# A helical minibinder against a GCN5-related N-acetyltransferase

Target sequence: MSPLPHHYRFKQGKTQDKTRLLKFMELTYQELFPEQSNFSHLSKTVAQYLSSKTPIWWIEYQPQNQTKPDIIACLWMGTAIDQVNGHNYGHIFLIYVKPNHRRQGLATTLIQQGQKWVEQQGYDQMGLQVFERNQAALKLYDKLGFYPQSYLMFKSGNIKE

Starting binder sequence: SILDVTDEEFLKMSKSLQNGTLFDLMIMMGFAAHELAEAGQKKGGKKEFEKARENYFRYKEKFEKFFILNQ

The target is a GCN5-related N-acetyltransferase from Cyanophyceae. Its site combines helical residues, including Tyr29 and Tyr49, with strands bearing Trp76, Ile81 and Phe93, and loops bearing Phe33, Gln83, Phe131 and Phe154. The 71-residue binder lays its second helix across this surface, while its third helix meets the loops.

Structures and outcomes here are computed rather than measured, with each effect drawn from a comparison of predicted interfaces. Each step makes one change to the working design, the best variant up to that point.

## Along the second helix

The first variant, glutamine 41 to serine, is predicted to be affinity-preserving. The binder's Gln41 only grazes target Thr79, Asn88 and Tyr123, and serine makes no lasting contact. Elsewhere, binder Leu22 and Glu64 gain contact with target Phe131 and Leu152 respectively, without net benefit. The working design keeps glutamine.

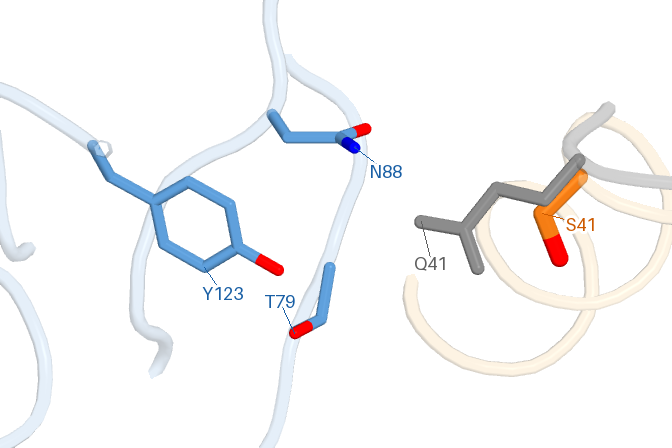
Glutamine 41 to serine, with the old side chain in gray, the new one in orange, and target Thr79, Asn88 and Tyr123 in blue. Each close-up shows one of several predicted models, with close polar atoms joined by dashes; the text follows the consensus of the predictions, so the two can differ.

In silico, changing phenylalanine 31 to glutamine lowers affinity relative to the working design. The binder's Phe31 sits against target Thr45, Tyr49, Trp76 and Phe93, whereas the variant cannot be placed reliably. A polar amide is probably a poor substitute for a ring in such aromatic surroundings, and the change is dropped.

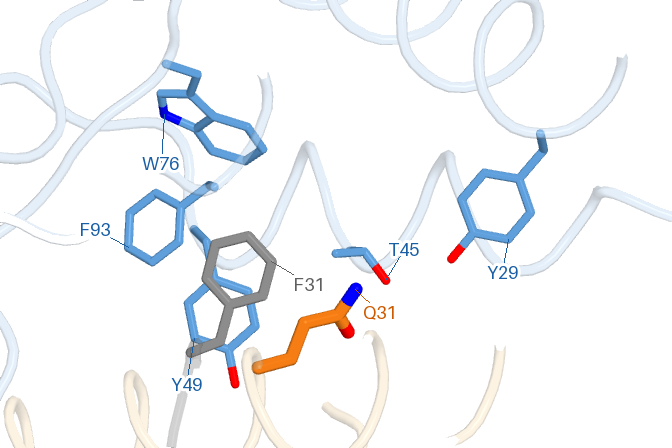
Phenylalanine 31 to glutamine, overlaid on the earlier pose, with target Tyr29, Thr45, Tyr49, Trp76 and Phe93.

With asparagine 19 changed to glutamate, the binder is predicted to hold the target more firmly. Asparagine rests on target Phe33; glutamate keeps that contact and also reaches target Arg133. Its extra length and negative charge plausibly suit the arginine, although no salt bridge is modelled. Glu19 enters the working design.

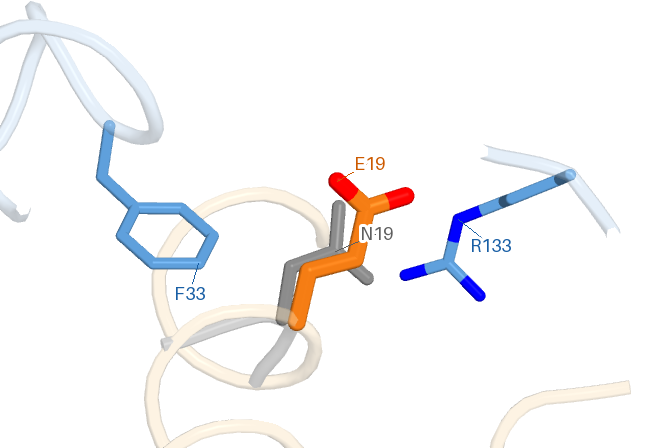
Asparagine 19 to glutamate, beside target Phe33 and Arg133.

The computed verdict on alanine 33 to lysine is improved binding. Both residues form a backbone-to-backbone hydrogen bond with target Ile81, but lysine also lies against target Gln83 and hydrogen-bonds to Tyr89. Its long, flexible chain appears to use surface beyond alanine's reach. Lys33 is carried forward.

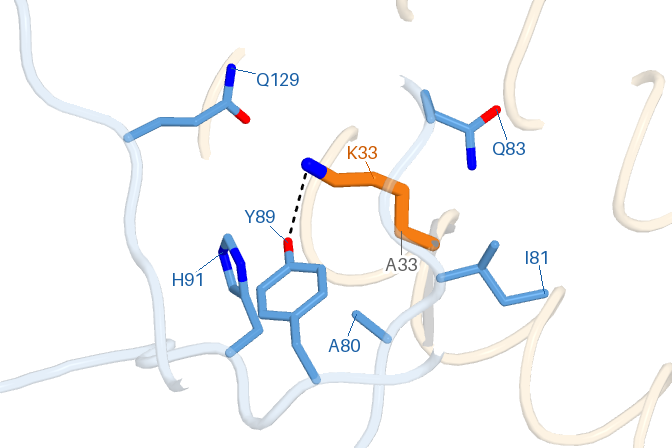
Alanine 33 to lysine, with target Ile81, Gln83 and Tyr89.

## The aromatic surfaces facing the second and third helices

The phenylalanine 31 to methionine variant is predicted to be strongly affinity-lowering. The ring's packing against target Thr45, Tyr49, Trp76 and Phe93 gives way to an uncertain binding arrangement. Since methionine is also nonpolar, the result suggests that this pocket needs a flat, rigid shape as well as hydrophobicity. Phenylalanine stays.

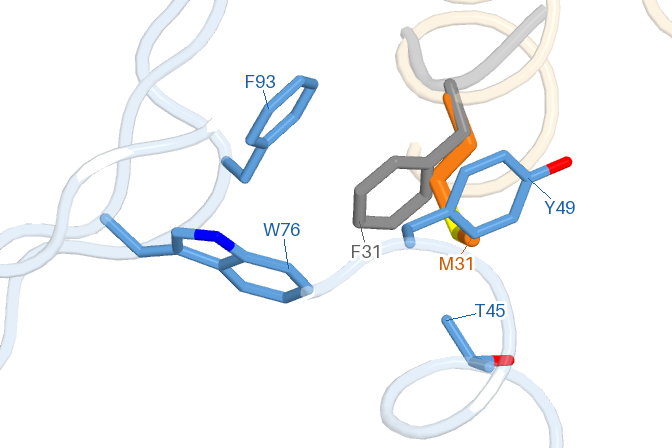
Phenylalanine 31 to methionine, overlaid on the earlier pose, with target Thr45, Tyr49, Trp76 and Phe93.

For phenylalanine 63 to valine, modelled affinity falls far below that of the working design. From the binder's third helix, Phe63 presses against target Phe131 and Leu152. The valine variant finds no dependable placement, perhaps because its short, branched side chain cannot span that gap. It is set aside.

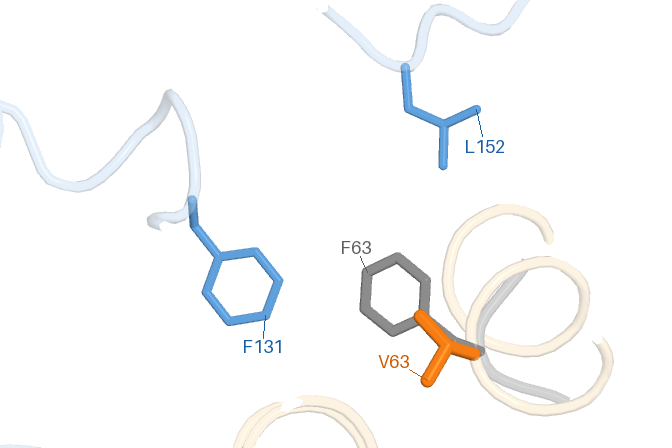
Phenylalanine 63 to valine, overlaid on the earlier pose, with target Phe131 and Leu152.

With phenylalanine 31 changed to proline, the binder is expected to hold the target far less firmly. No well-defined complex emerges, and the change is rejected. Proline removes the ring that meets target Tyr49, Trp76 and Phe93. It also lacks the backbone amide hydrogen used in helical bonding, so it may distort the second helix.

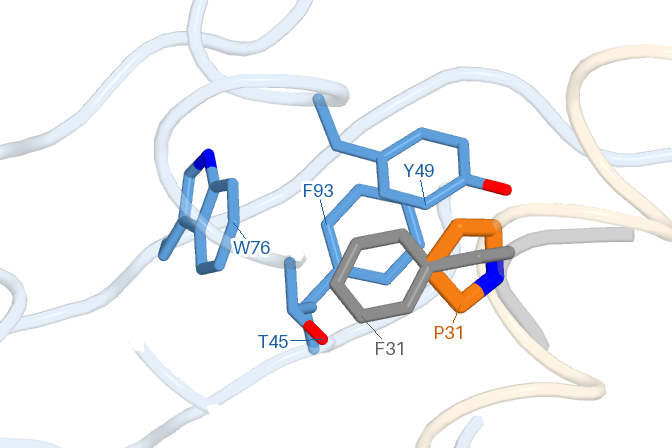
Phenylalanine 31 to proline, overlaid on the earlier pose, with target Thr45, Tyr49, Trp76 and Phe93.

The predicted verdict on glycine 30 to methionine is greatly reduced binding. Gly30, in the binder's second helix, only brushes target His91, Phe93 and Gln129, yet the variant has no settled position on the target. Glycine probably lets the helix approach the strands closely, leaving little room for a side chain. It is retained.

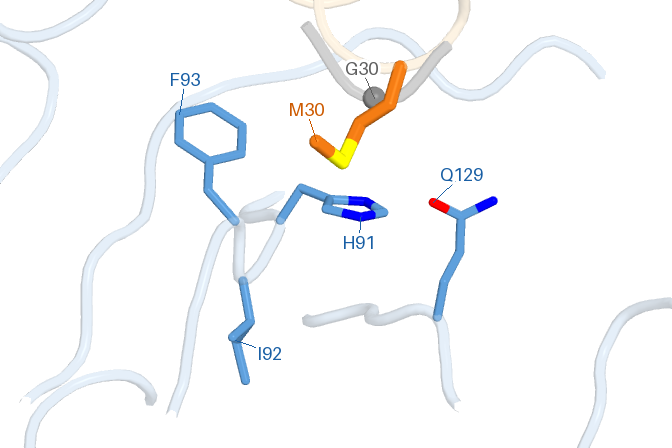
Glycine 30 to methionine, with target His91, Ile92, Phe93 and Gln129.

The phenylalanine 67 to proline variant is computed to be sharply affinity-lowering. In the working design, Phe67 lies against target Phe131 and Phe154; with proline, the bound arrangement becomes unclear. Loss of the ring, disruption of the third helix, or both could be responsible. The change is not kept.

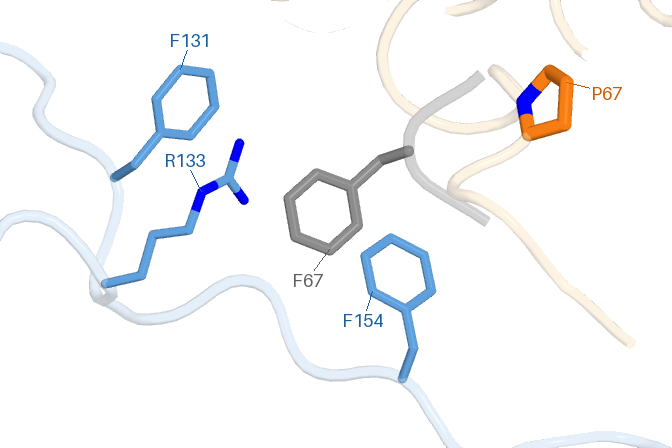
Phenylalanine 67 to proline, overlaid on the earlier pose, with target Phe131, Arg133 and Phe154.

In silico, lysine 33 to phenylalanine brings a steep decline in affinity from the working design. Lysine engages target Ile81, Gln83 and Tyr89, while the variant cannot be positioned with confidence. A broad, rigid ring may not fit where a slender chain does, and lysine remains.

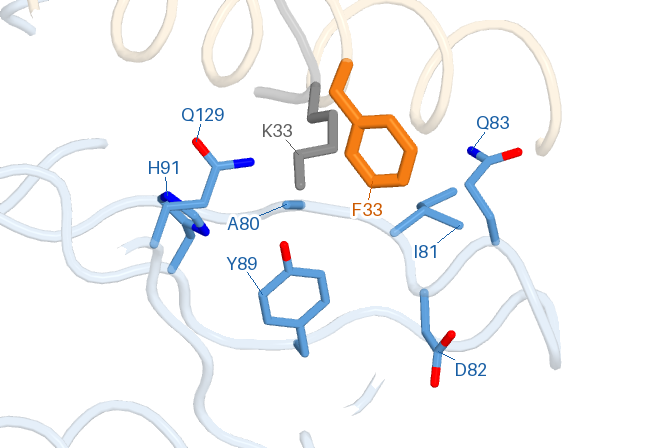
Lysine 33 to phenylalanine, with target Ile81, Gln83, Tyr89 and His91.

With phenylalanine 63 changed to histidine, the binder's predicted hold on the target is much weaker. Packing on target Phe131 and Leu152 is replaced by a poorly defined complex. Histidine is aromatic but smaller and more polar, so this patch seems to need a sizeable nonpolar face. The binder keeps Phe63.

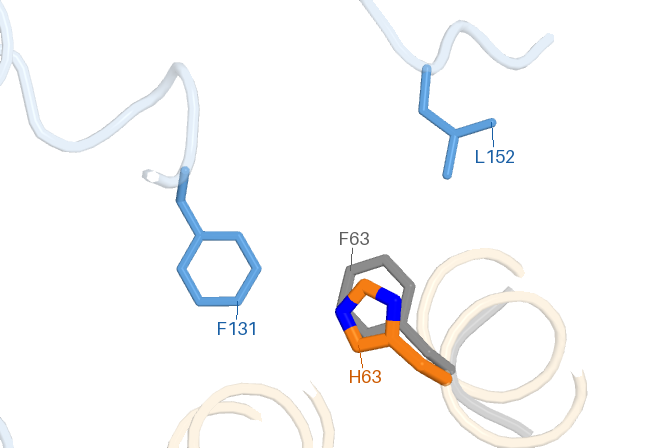
Phenylalanine 63 to histidine, overlaid on the earlier pose, with target Phe131 and Leu152.

## The target-facing side of the second helix

The modelled verdict on histidine 34 to leucine is greatly reduced binding. The binder's His34 contacts target Thr54 and Phe93 and hydrogen-bonds to the backbone of Thr79. Leucine offers neither a flat ring nor a hydrogen-bonding side chain, which may explain why the variant lacks a reliable placement. It is discarded.

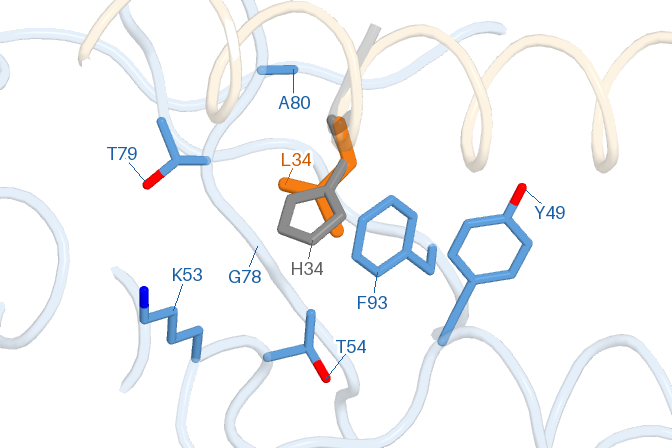
Histidine 34 to leucine, overlaid on the earlier pose, with target Thr54, Thr79 and Phe93.

The isoleucine 27 to lysine variant is predicted to be severely affinity-lowering. The binder's Ile27 makes only light contact with target Tyr29 and Phe93, but lysine leaves the binding mode unresolved. A likely cause is the cost of burying a charge between these aromatic residues. Isoleucine stays.

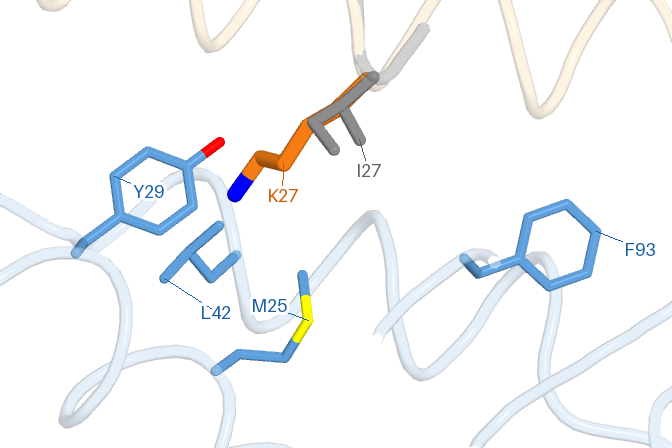
Isoleucine 27 to lysine, overlaid on the earlier pose, with target Met25, Tyr29, Leu42 and Phe93.

For histidine 34 to phenylalanine, computed affinity declines relative to the working design. The new ring still meets target Thr54 and Phe93 and adds Tyr49 and Lys53. However, the hydrogen bond to target Thr79 disappears, as does the packing of binder Lys33 on target Gln83. The loss is milder than with leucine, suggesting that a ring preserves part of the fit but that added packing cannot repay what is lost. Histidine is kept.

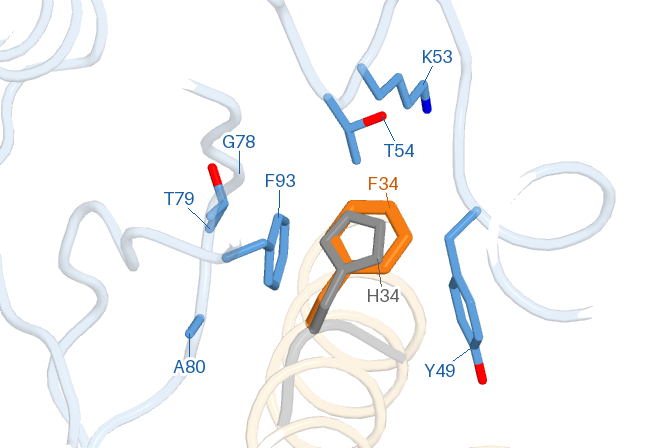
Histidine 34 to phenylalanine, with target Tyr49, Lys53, Thr54, Thr79 and Phe93.

With leucine 22 changed to arginine, the binder is predicted to grip the target far less firmly. Leucine rests on target Phe131, whereas the variant yields no trustworthy complex. Arginine may both spoil that nonpolar contact and bring a like charge near target Arg133. The working design is unchanged.

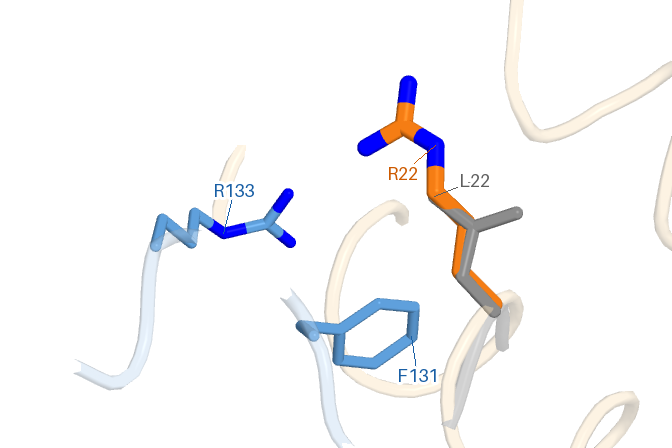
Leucine 22 to arginine, overlaid on the earlier pose, with target Phe131 and Arg133.

The computed verdict on glycine 30 to tyrosine is much weaker binding. Glycine's glancing approach to target His91, Phe93 and Gln129 again gives way to an uncertain placement. Flexible methionine and aromatic tyrosine fare alike, which points to lack of space as the shared problem. Glycine remains.

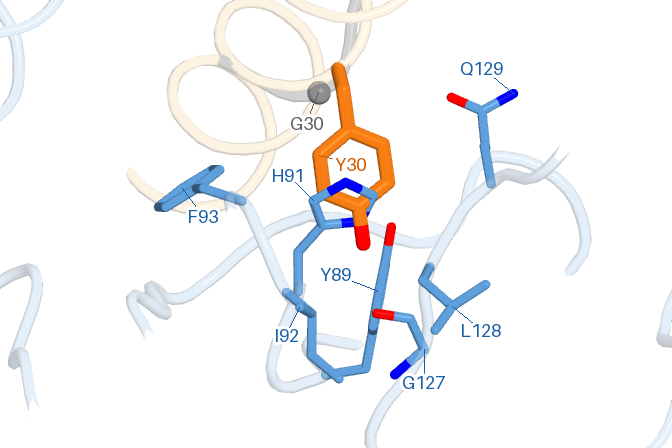
Glycine 30 to tyrosine, overlaid on the earlier pose, with target Tyr89, His91, Phe93 and Gln129.

## Where the second helix meets the target's loops

The lysine 33 to methionine variant is modelled as affinity-preserving. Methionine keeps the backbone bond to target Ile81 and the contact with Gln83, loses the hydrogen bond to Tyr89, and adds packing on Ala80. Set beside alanine and phenylalanine, this suggests that a long, flexible shape matters more here than charge. With nothing gained, the working design keeps lysine.

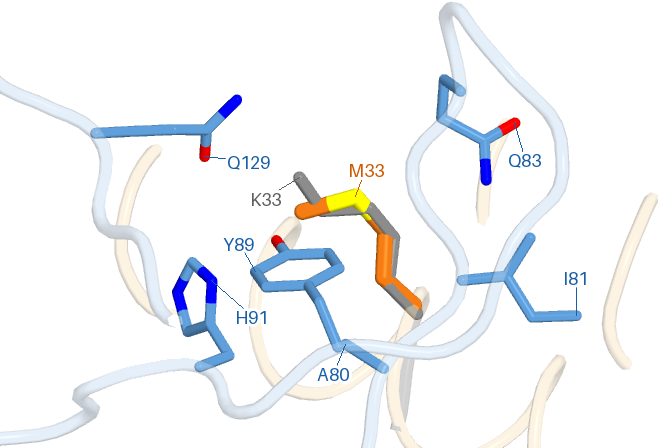
Lysine 33 to methionine, with target Ala80, Ile81, Gln83 and Tyr89.

In silico, leucine 36 to glutamine improves affinity over the working design. By this step the binder's Leu36 only skims target Ile81 and Gln83. Glutamine settles against the former and hydrogen-bonds to the latter, while binder Phe49 also gains contact with target Ile81. A carbon stem with a polar tip seems well matched to this mixed surface. The change is adopted.

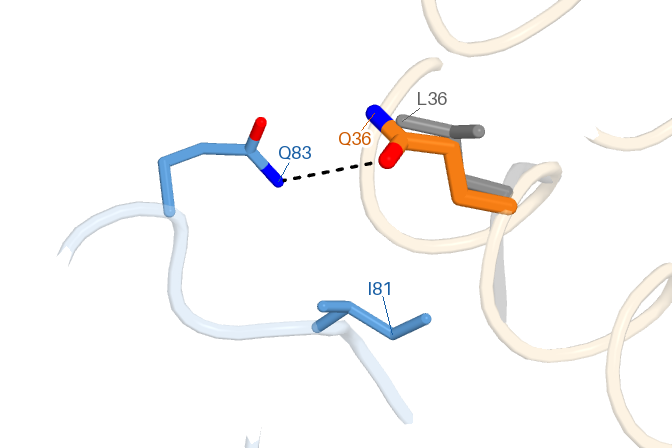
Leucine 36 to glutamine, with target Ile81 and Gln83.

With glycine 20 changed to methionine, the binder is expected to hold the target more firmly. Glycine scarcely reaches target Phe33 and Gln36, whereas methionine nestles among target Tyr29, Phe33, Gln36 and Phe39. Binder Ser16 also regains packing on target Glu35 and forms a hydrogen bond to target Gln36. Unlike position 30, this glycine appears to face a vacant, largely aromatic hollow that a pliable nonpolar chain can fill. Met20 is kept.

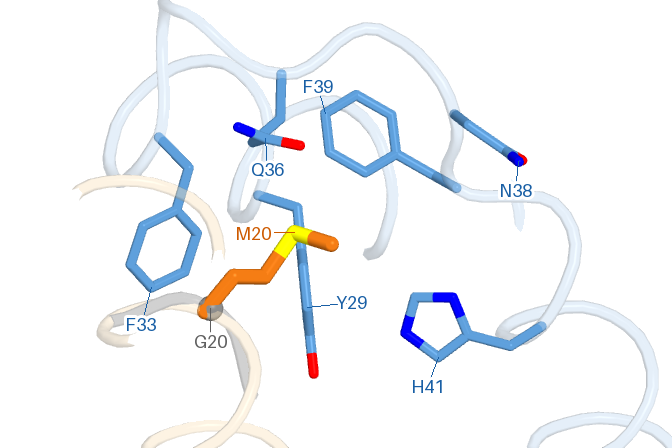
Glycine 20 to methionine, with target Tyr29, Phe33, Gln36 and Phe39.

## The interface as a whole

The best design combines asparagine 19 to glutamate, glycine 20 to methionine, alanine 33 to lysine and leucine 36 to glutamine. Its predicted binding is far better than that of the starting binder, and its interface is modelled with confidence.

Final binder sequence: SILDVTDEEFLKMSKSLQEMTLFDLMIMMGFAKHEQAEAGQKKGGKKEFEKARENYFRYKEKFEKFFILNQ

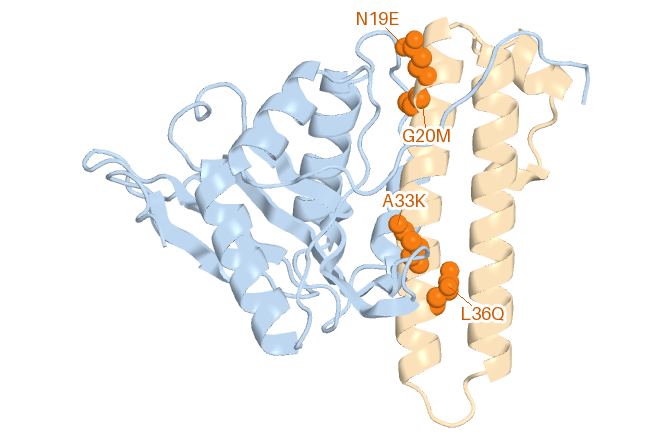
The whole final complex, with the target in pale blue, the binder in pale orange, and side chains that differ from the start as orange spheres.

The predictions favor a binder that meets this target's aromatic surfaces with well-fitted nonpolar side chains. Phenylalanine is preferred over every alternative tried at binder positions 31 and 63. Leu22, Ile27 and Phe67 are also worth keeping, although each is compared with only one drastic replacement. Binder Phe23, Met26 and Met28 add packing, and Asp24 and Glu35 hydrogen-bond to the target's helices, but their importance is untested.

Near the target's strands, the favored binder residues are glycine at 30, a hydrogen-bonding histidine ring at 34, a long, flexible lysine or methionine at 33, and glutamine at 36. Toward the loop bearing target Phe33, the predictions favor methionine at binder position 20 and glutamate at 19, though the glutamate is not among the steady contacts of the final complex. Position 41 accepts serine as readily as glutamine.

The predictions argue against bulk at binder position 30, a rigid ring at 33, purely nonpolar side chains at 34, positive charge at 22 or 27, and proline in place of the helical phenylalanines. Sparse contact alone is a poor guide to where a side chain can grow: methionine is favored at 20, where there seems to be room, and strongly disfavored at 30, where there seems to be little.